User: The target is the arginine repressor from Oscillospiraceae bacterium.

Target sequence: MKSERQQKILELIREYEIETQEELIFYLNKYGFETTQATVSRDIRELKLTKVTNSVGNYKYAVQGTASGAIPAPKFNGALVDSITKVSFANNIIVLKTFPGLANAIGAGIDAIRSPEILGCIAGDDTVMVVVASDGAAEDLADKIKHMMRSA

Starting minibinder: STRRERRRREFEEAQERLREAAERGDLEALRELFEDAYFEFIDDAPLFDMGPFVFMFEMLEYDLEQAQ

Folding the sequences together gives this model.
């Protein structure tokens, strides 16, 4: 059951474009709820809030998967598998095509795994080229990404 | 700034915890660690991009699911 504070949070994010927890705390205090960032962080998790972008690129908090007059919120901001449009490999090189501007994020995510089989990658605007230690590892990784794309 | 440096170190530590959970095959811990870090750091999006972190998690999660 949602508390009075949590009910107010849901009202506020519908009425205002709230981008940060500090802004949410400001509005909560304005409406008589003294709260801390730790409390608001827990509320955000319990209410399953996420951030979405509008047509001009601003962020705001929204409830996951609702049709509250905004674009439905993804489970997490940057569900980047959905931004991959094509996966190919040749020998020990994988080529990923992405939506424009998202290749760097994909490449950084691959690097952050720190898998010993991944030697490195280069990202352009819409393309990631991944160099893998063997042809078999490249095929395995490419197949993995393809399956992730179908499951998303 | 000192706050920016501290937040970046904390985020790097969160990523390392994910790698450690993945290395030991602990899918439940991986999911919990990711969710906690995601919501802790999401307000820092202008300072660093959460996208790579989400993709890293998606890859690690998939690996552990296939190993089950």
């Amino acid at each position: 059951m949602k508390s009075e504070r949590q009910q107010k949070i849901l009202e506020l994010i519908r009425e205002y474009e709230i981008e940060t927890q500090e802004e949410l705390i400001f509005y909560l205090n304005k409406y008589g709820f003294e709260t801390t960032q730790a409390t608001v962080s827990r509320d955000i998790r319990e209410l399953k809030l996420t951030k979405v972008t509008n047509s001009v690129g601003n962020y705001k908090y929204a409830v996951q998967g609702t049709a509250s007059g905004a674009i439905p919120a993804p489970k997490f901001n940057g569900a980047l598998v959905d931004s991959i449009t094509k996966v190919s490999f040749a020998n020990n090189i994988i080529v990923l095509k992405t939506f424009p501007g998202l290749a760097n994020a994909i490449g950084a995510g691959i690097d952050a795994i720190r898998s010993p089989e991944i030697l490195g990658c280069i990202a352009g605007d819409d393309t990631v080229m991944v160099v893998v230690a063997s042809d078999g590892a490249a095929e395995d990784l490419a197949d993995k990404i393809k399956h992730m794309m179908r499951s998303a | 700034s000192t706050r920016r440096e501290r937040r970046r170190r904390e985020f790097e530590e969160a990523q390392e915890r994910l790698r450690e959970a993945a290395e030991r095959g602990d899918l439940e811990a991986l999911r919990e660690l990711f969710e906690d870090a995601y919501f802790e750091f999401i307000d820092d999006a202008p300072l660093f991009d959460m996208g790579p972190f989400v993709f890293m998690f998606e890859m690690l999660e998939y690996d552990l699911e296939q190993a089950q």

Advisor: All structures and outcomes here are computed predictions, with no experimental check.

User: What does G51F+E58W do to the binder?

Advisor: The mutant scores below the starting design and cannot be placed reliably. In the binder's third helix, Gly51 grazes target Gly78 and Leu80, while Glu58 hydrogen-bonds to the backbone of target Val81. Tryptophan lacks that carboxylate, but either mutation could be responsible.

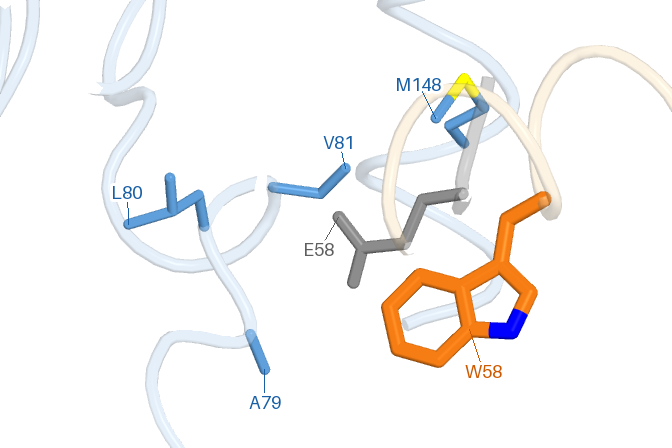
E58W laid onto the earlier pose near Ala79, Leu80 and Val81, with the old side chain gray, the new one orange and target residues blue. Each close-up shows one of several predicted models, with close polar atoms joined by dashes; the discussion ignores those that don't recur across predictions.

User: And P52Q?

Advisor: Predicted binding is weaker, with no dependable pose. Pro52, also in helix 3, rests against target Ala105 and Ala108. A longer, polar side chain probably suits that small nonpolar patch poorly.

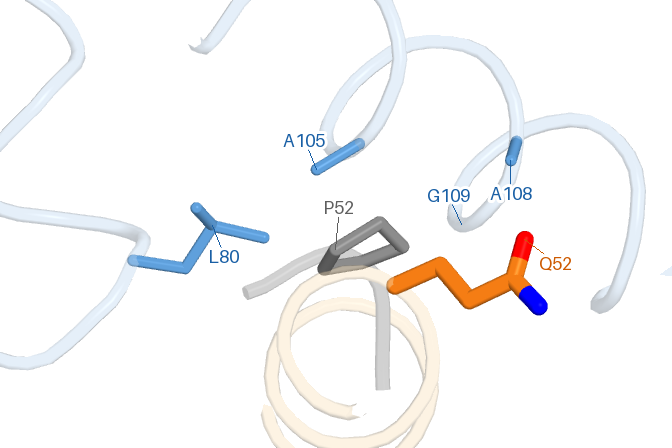
P52Q beside target Ala105, Ala108 and Gly109.

User: How does F39Y+F55V fare?

Advisor: The pair is predicted to be harmless, though not adopted. Phe55 in helix 3 contacts target Leu80, Val81, Ile84, Ile106, Gly109 and Ile110; valine keeps only Leu80, Ile106 and Gly109. In helix 2, Tyr39 retains target Ile44, adds Arg45, Leu49 and Phe76, and hydrogen-bonds to the Leu49 backbone. Gain and loss may cancel.

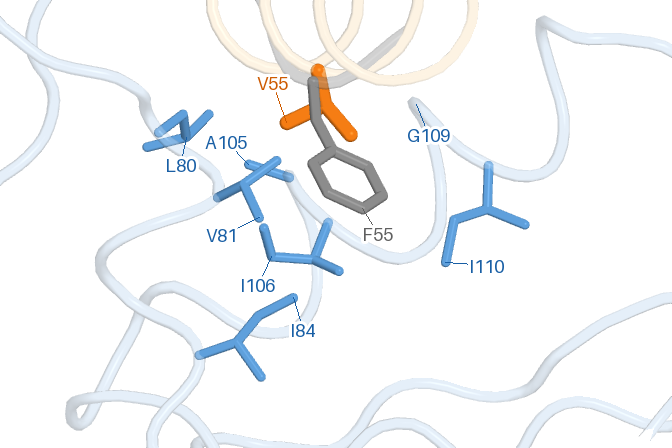
F55V among target Leu80, Val81, Ile84, Ile106 and Ile110.

User: What about D36Y+Y38L, in helix 2?

Advisor: It scores level with the start, which remains the working design. Replacing Asp36 removes a salt bridge to target Arg45. Leu38 still touches target Phe76 but loses tyrosine's hydrogen bond to the Asn77 backbone. Neither polar contact seems essential.

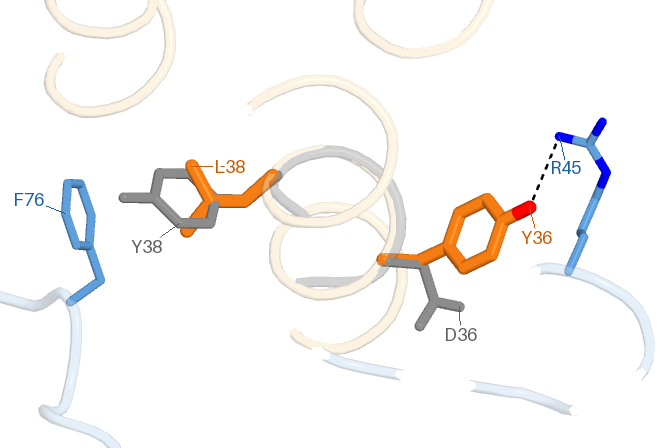
D36Y+Y38L near target Arg45 and Phe76, with the old binder laid onto the new pose.

User: What happens with F39V+D43E?

Advisor: The modelled interface deteriorates sharply, leaving the pose uncertain. Phe39 lay against target Ile44. Asp43, in helix 2, formed a salt bridge with target Lys51 and hydrogen bonds to Tyr61 and the Gln21 backbone. Glutamate's extra length might upset that network, or valine may be too small.

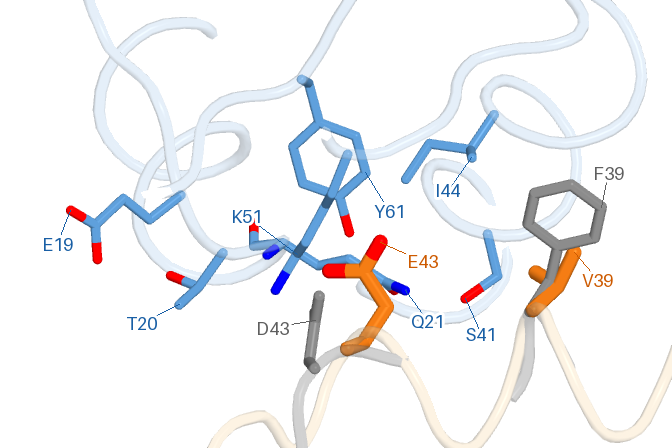
F39V+D43E laid onto the earlier pose near target Gln21, Ile44, Lys51 and Tyr61.

User: Does Y62F matter?

Advisor: It underperforms in silico. Late in helix 3, both rings lie against target Lys144, His147 and Met148, so the contacts do not explain the cost of removing the hydroxyl.

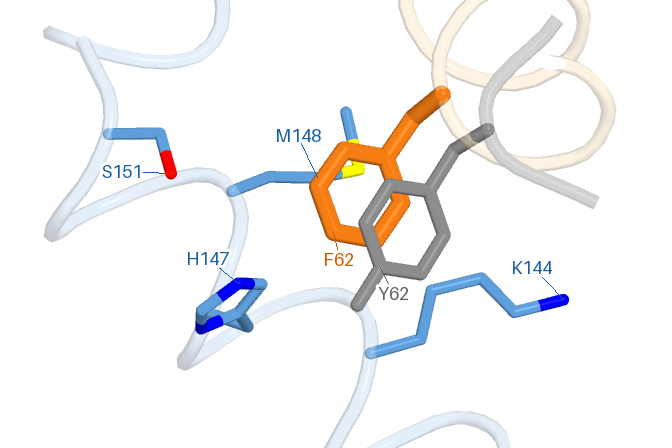
Y62F against target Lys144, His147 and Met148.

User: What about F55M+E58W?

Advisor: This is predicted to be harmful, and no trustworthy pose emerges. It replaces both the ring in the target's hydrophobic pocket and the glutamate bonded to its Val81 backbone. E58W now appears in two weaker mutants, though never alone.

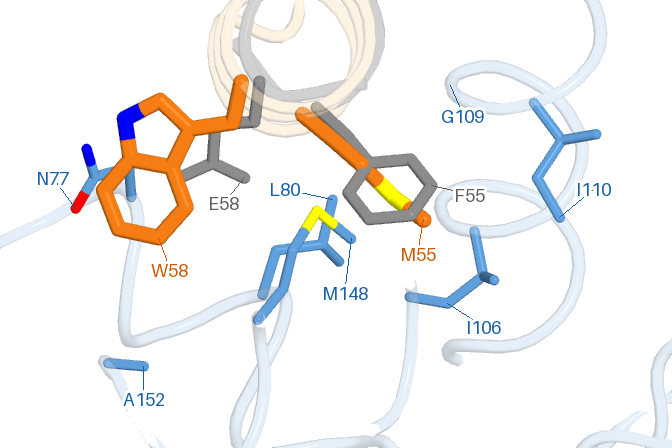
F55M+E58W near target Leu80, Ile106, Ile110 and Met148.

User: And G51L?

Advisor: The modelled interface improves, making this the working design. Where glycine only brushed the target, leucine settles against its Ala105, plausibly adding hydrophobic burial. Leucine also favors helices more than glycine does. Elsewhere, binder Phe39 gains target Gln21 and Ser41, while Asp36 loses its salt bridge.

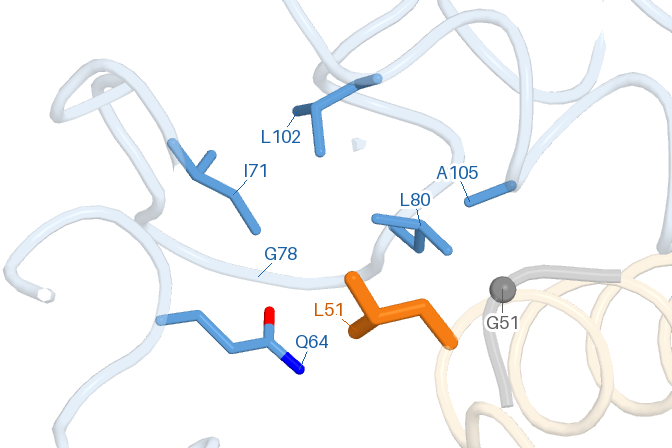
G51L near target Leu80, Leu102 and Ala105.

User: What does E58R do on that background?

Advisor: Predicted binding is weaker, and the pose shifts. Glu58 touched target Ala79 and Leu80 and hydrogen-bonded to the Leu80 and Val81 backbone; arginine instead lies against Met148. That backbone likely wants an acceptor, which arginine's side chain cannot supply.

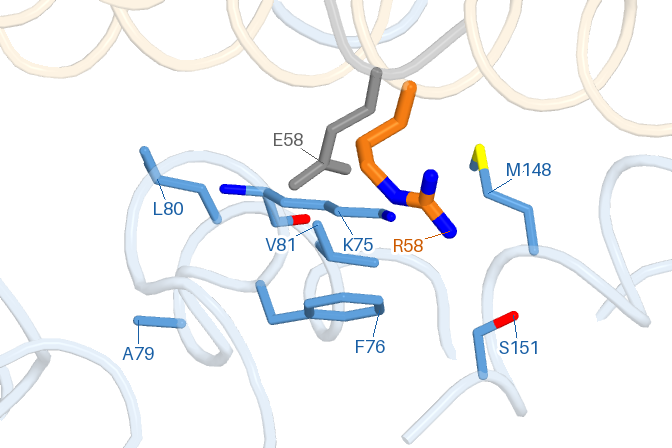
E58R near target Ala79, Leu80, Val81 and Met148.

User: How about R19Y+F55I?

Advisor: It scores below the working design. In helix 1, Tyr19 keeps arginine's hydrogen bond to the target's Ala112 backbone and removes a like-charge pairing with Arg114. Ile55, however, misses target Val81, Ile84 and Ile110, so an underfilled pocket may be the cost.

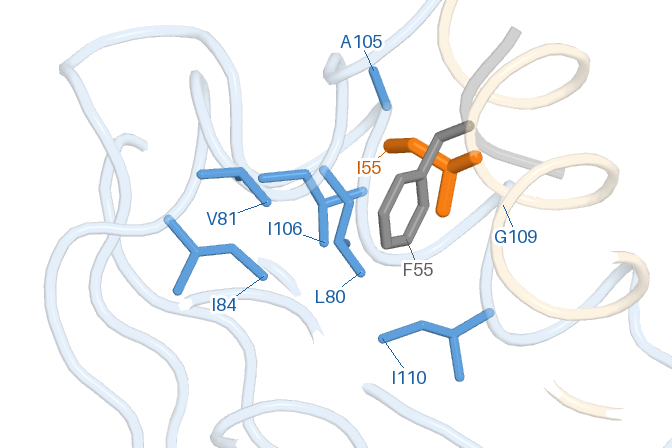
F55I among target Leu80, Val81, Ile84, Ile106 and Ile110.

User: And Y38E+P52I?

Advisor: Predicted binding is far weaker, without a credible pose. Tyr38 has no stable target contact in the working design, so suspicion falls on branched isoleucine crowding target Ala105 and Ala108. The added charge could also contribute.

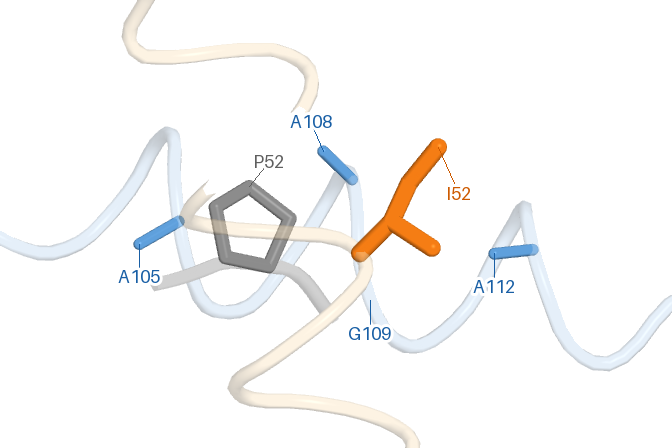
P52I laid onto the earlier pose beside target Ala105 and Ala108.

User: What comes of F34M+F55L?

Advisor: The mutant underperforms in silico. In helix 2, Phe34 only skimmed target Arg45, whereas methionine reaches Phe76. Leu55 loses the same pocket contacts as isoleucine and valine, suggesting that these aliphatic side chains lack the ring's reach.

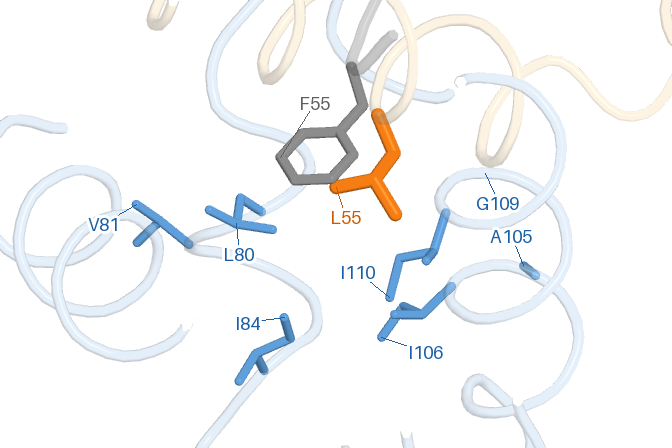
F55L among target Leu80, Val81, Ile84, Ile106 and Ile110.

User: What about E58F+Y62E?

Advisor: It is predicted to be very harmful, and its placement is unreliable. Phenylalanine cannot reproduce Glu58's bonds to the target backbone, and glutamate lacks the broad face Tyr62 presents to target His147 and Met148. Their effects cannot be separated.

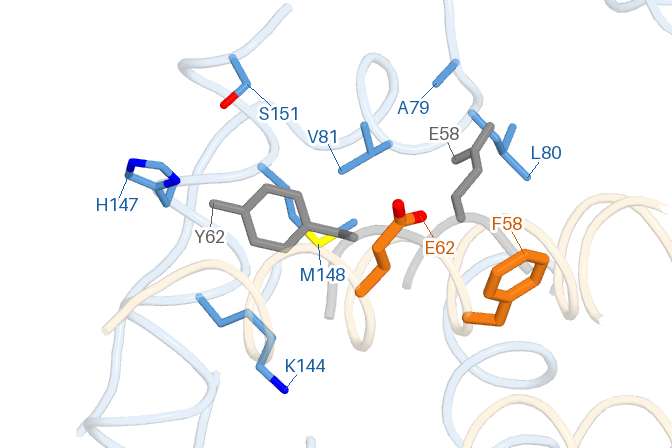
E58F+Y62E laid onto the earlier pose near target Leu80, Val81, His147 and Met148.

User: How does F39Y+P52G do?

Advisor: It outperforms the working design in silico and replaces it. The pose shifts, with Tyr39 trading target Gln21 and Ser41 for Ile44, Arg45 and a hydrogen bond to the Leu49 backbone. Gly52 only grazes target Ala105, Ala108 and Gly109, perhaps letting the helix settle. Binder Tyr38 gains target Thr50 and Pro72, and Asp36 regains its salt bridge. Neither mutation earns sole credit.

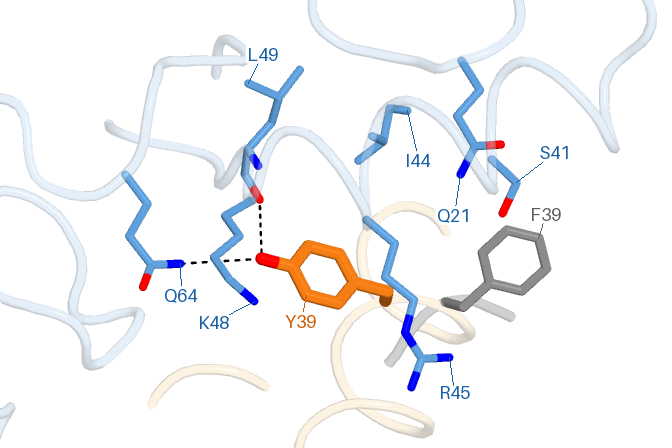
F39Y near target Ile44, Arg45 and Leu49.

User: And Y62L?

Advisor: It scores far below the working design. Leucine still touches target Lys144, His147 and Met148, but loses the hydrogen bond Tyr62 makes to His147 in this pose. Together with Y62F, this suggests that both ring and hydroxyl matter.

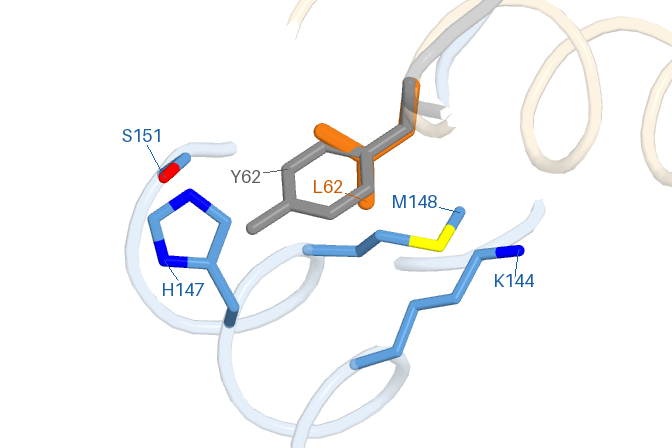
Y62L against target Lys144, His147 and Met148.

User: What does Y38I+F55G do?

Advisor: The modelled interface deteriorates severely, and the pose is in doubt. Isoleucine cannot make Tyr38's hydrogen bond to target Thr50, and glycine leaves nothing to fill Phe55's pocket, plausibly the greater loss.

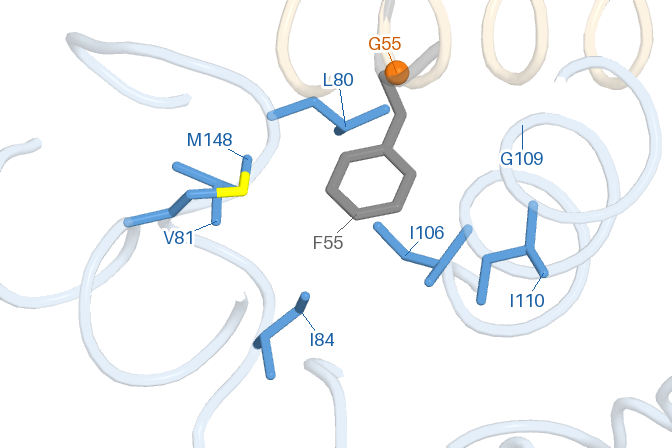
F55G laid onto the earlier pose among target Leu80, Ile84, Ile106 and Ile110.

User: What about Y39F+E58L?

Advisor: Predicted binding is weaker. Phe39 still meets target Ile44 but loses the hydrogen bond to Leu49, although its own backbone bonds to Gln21. Leu58 touches target Asn77 instead of bonding to Leu80 and Val81. Either lost polar anchor could account for the drop.

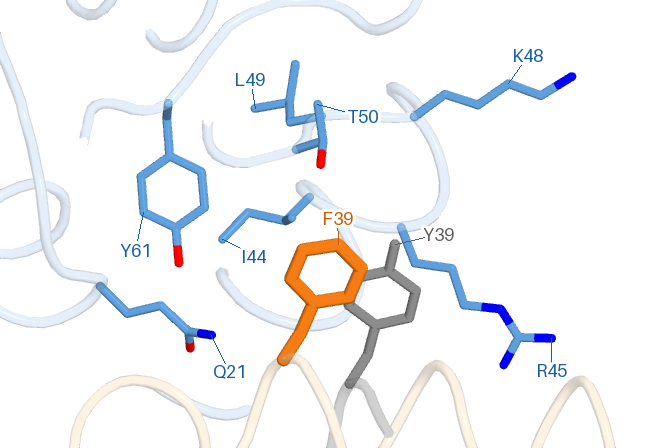
Y39F near target Gln21, Ile44, Leu49 and Thr50.

User: And D36S+F55Y?

Advisor: The pair is predicted to be harmful. Ser36 gives up the salt bridge to target Arg45. Tyr55 hydrogen-bonds to target Ser83 but leaves Val81, Ile84, Gly109 and Ile110, and binder Glu58 loses its Val81 bond. The hydroxyl seems to steer the ring out of its nonpolar seat.

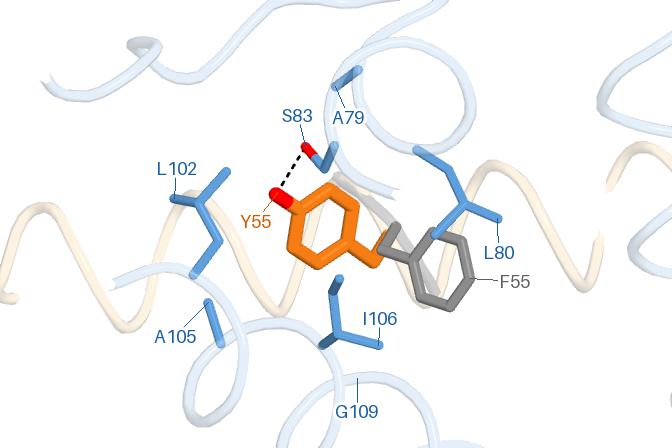
F55Y near target Leu80, Ser83, Ala105 and Ile106.

User: How does D43Y+F48V fare?

Advisor: It scores above the working design and is carried forward. The pose shifts, and Tyr43 exchanges aspartate's polar network with target Gln21, Lys51 and Tyr61 for contact with Tyr59. Early in helix 3, Val48 keeps phenylalanine's contact with target Ala105 and adds Asn104. Binder Phe34 and Phe57 gain target Phe76. New aromatic contacts may help, but neither mutation is isolated.

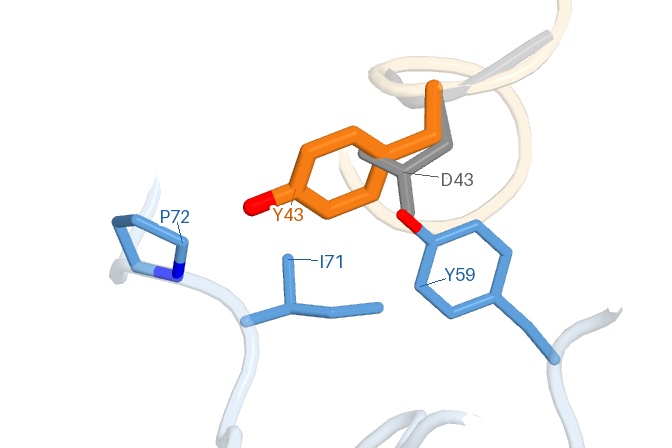
D43Y near target Tyr59, Ile71 and Pro72, with the old binder laid onto the new pose.

User: Which design is best overall?

Advisor: That mutant, which carries F39Y+D43Y+F48V+G51L+P52G. It scores far above the start and has a confidently predicted interface.

Final sequence: STRRERRRREFEEAQERLREAAERGDLEALRELFEDAYYEFIYDAPLVDMLGFVFMFEMLEYDLEQAQ

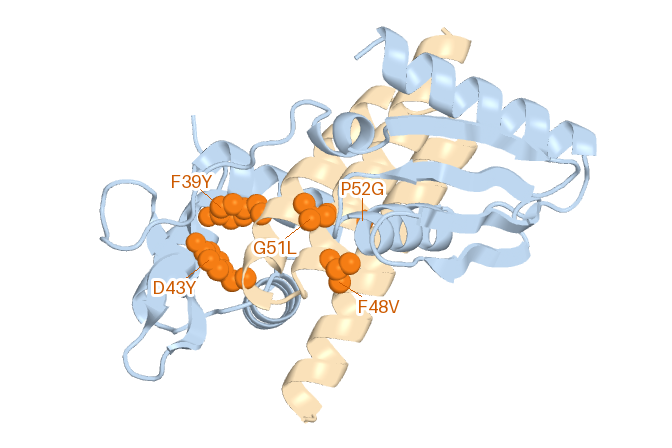
The final complex, with the target pale blue, the binder pale orange and side chains that differ from the start as orange spheres.

User: What does this target want from a binder?

Advisor: The predictions favor an interface built around helix 3. Binder Phe55 fills the pocket lined by target Leu80, Val81, Ile84, Ile106 and Ile110, with Met56 and Met59 extending the hydrophobic face to target Ile113. Every replacement at 55 comes paired with another mutation, but none improves the design, and only the valine mutant holds level. Binder position 58 favors glutamate for bonding to the target backbone, 62 favors tyrosine against target His147 and Met148, and 51 favors leucine against target Ala105. Position 52 appears to need something small.

Helix 2 is more adaptable. The best design has tyrosines at 39 and 43 and, in the neighboring helix, valine at 48, all introduced in pairs. In its pose, Tyr39 rests on target Thr50, and binder Glu40 takes over the polar network with target Gln21, Lys51 and Tyr61.

The predictions argue against longer or branched side chains at 52, arginine or hydrophobic residues at 58, emptying the pocket at 55, and removing the ring or hydroxyl at 62.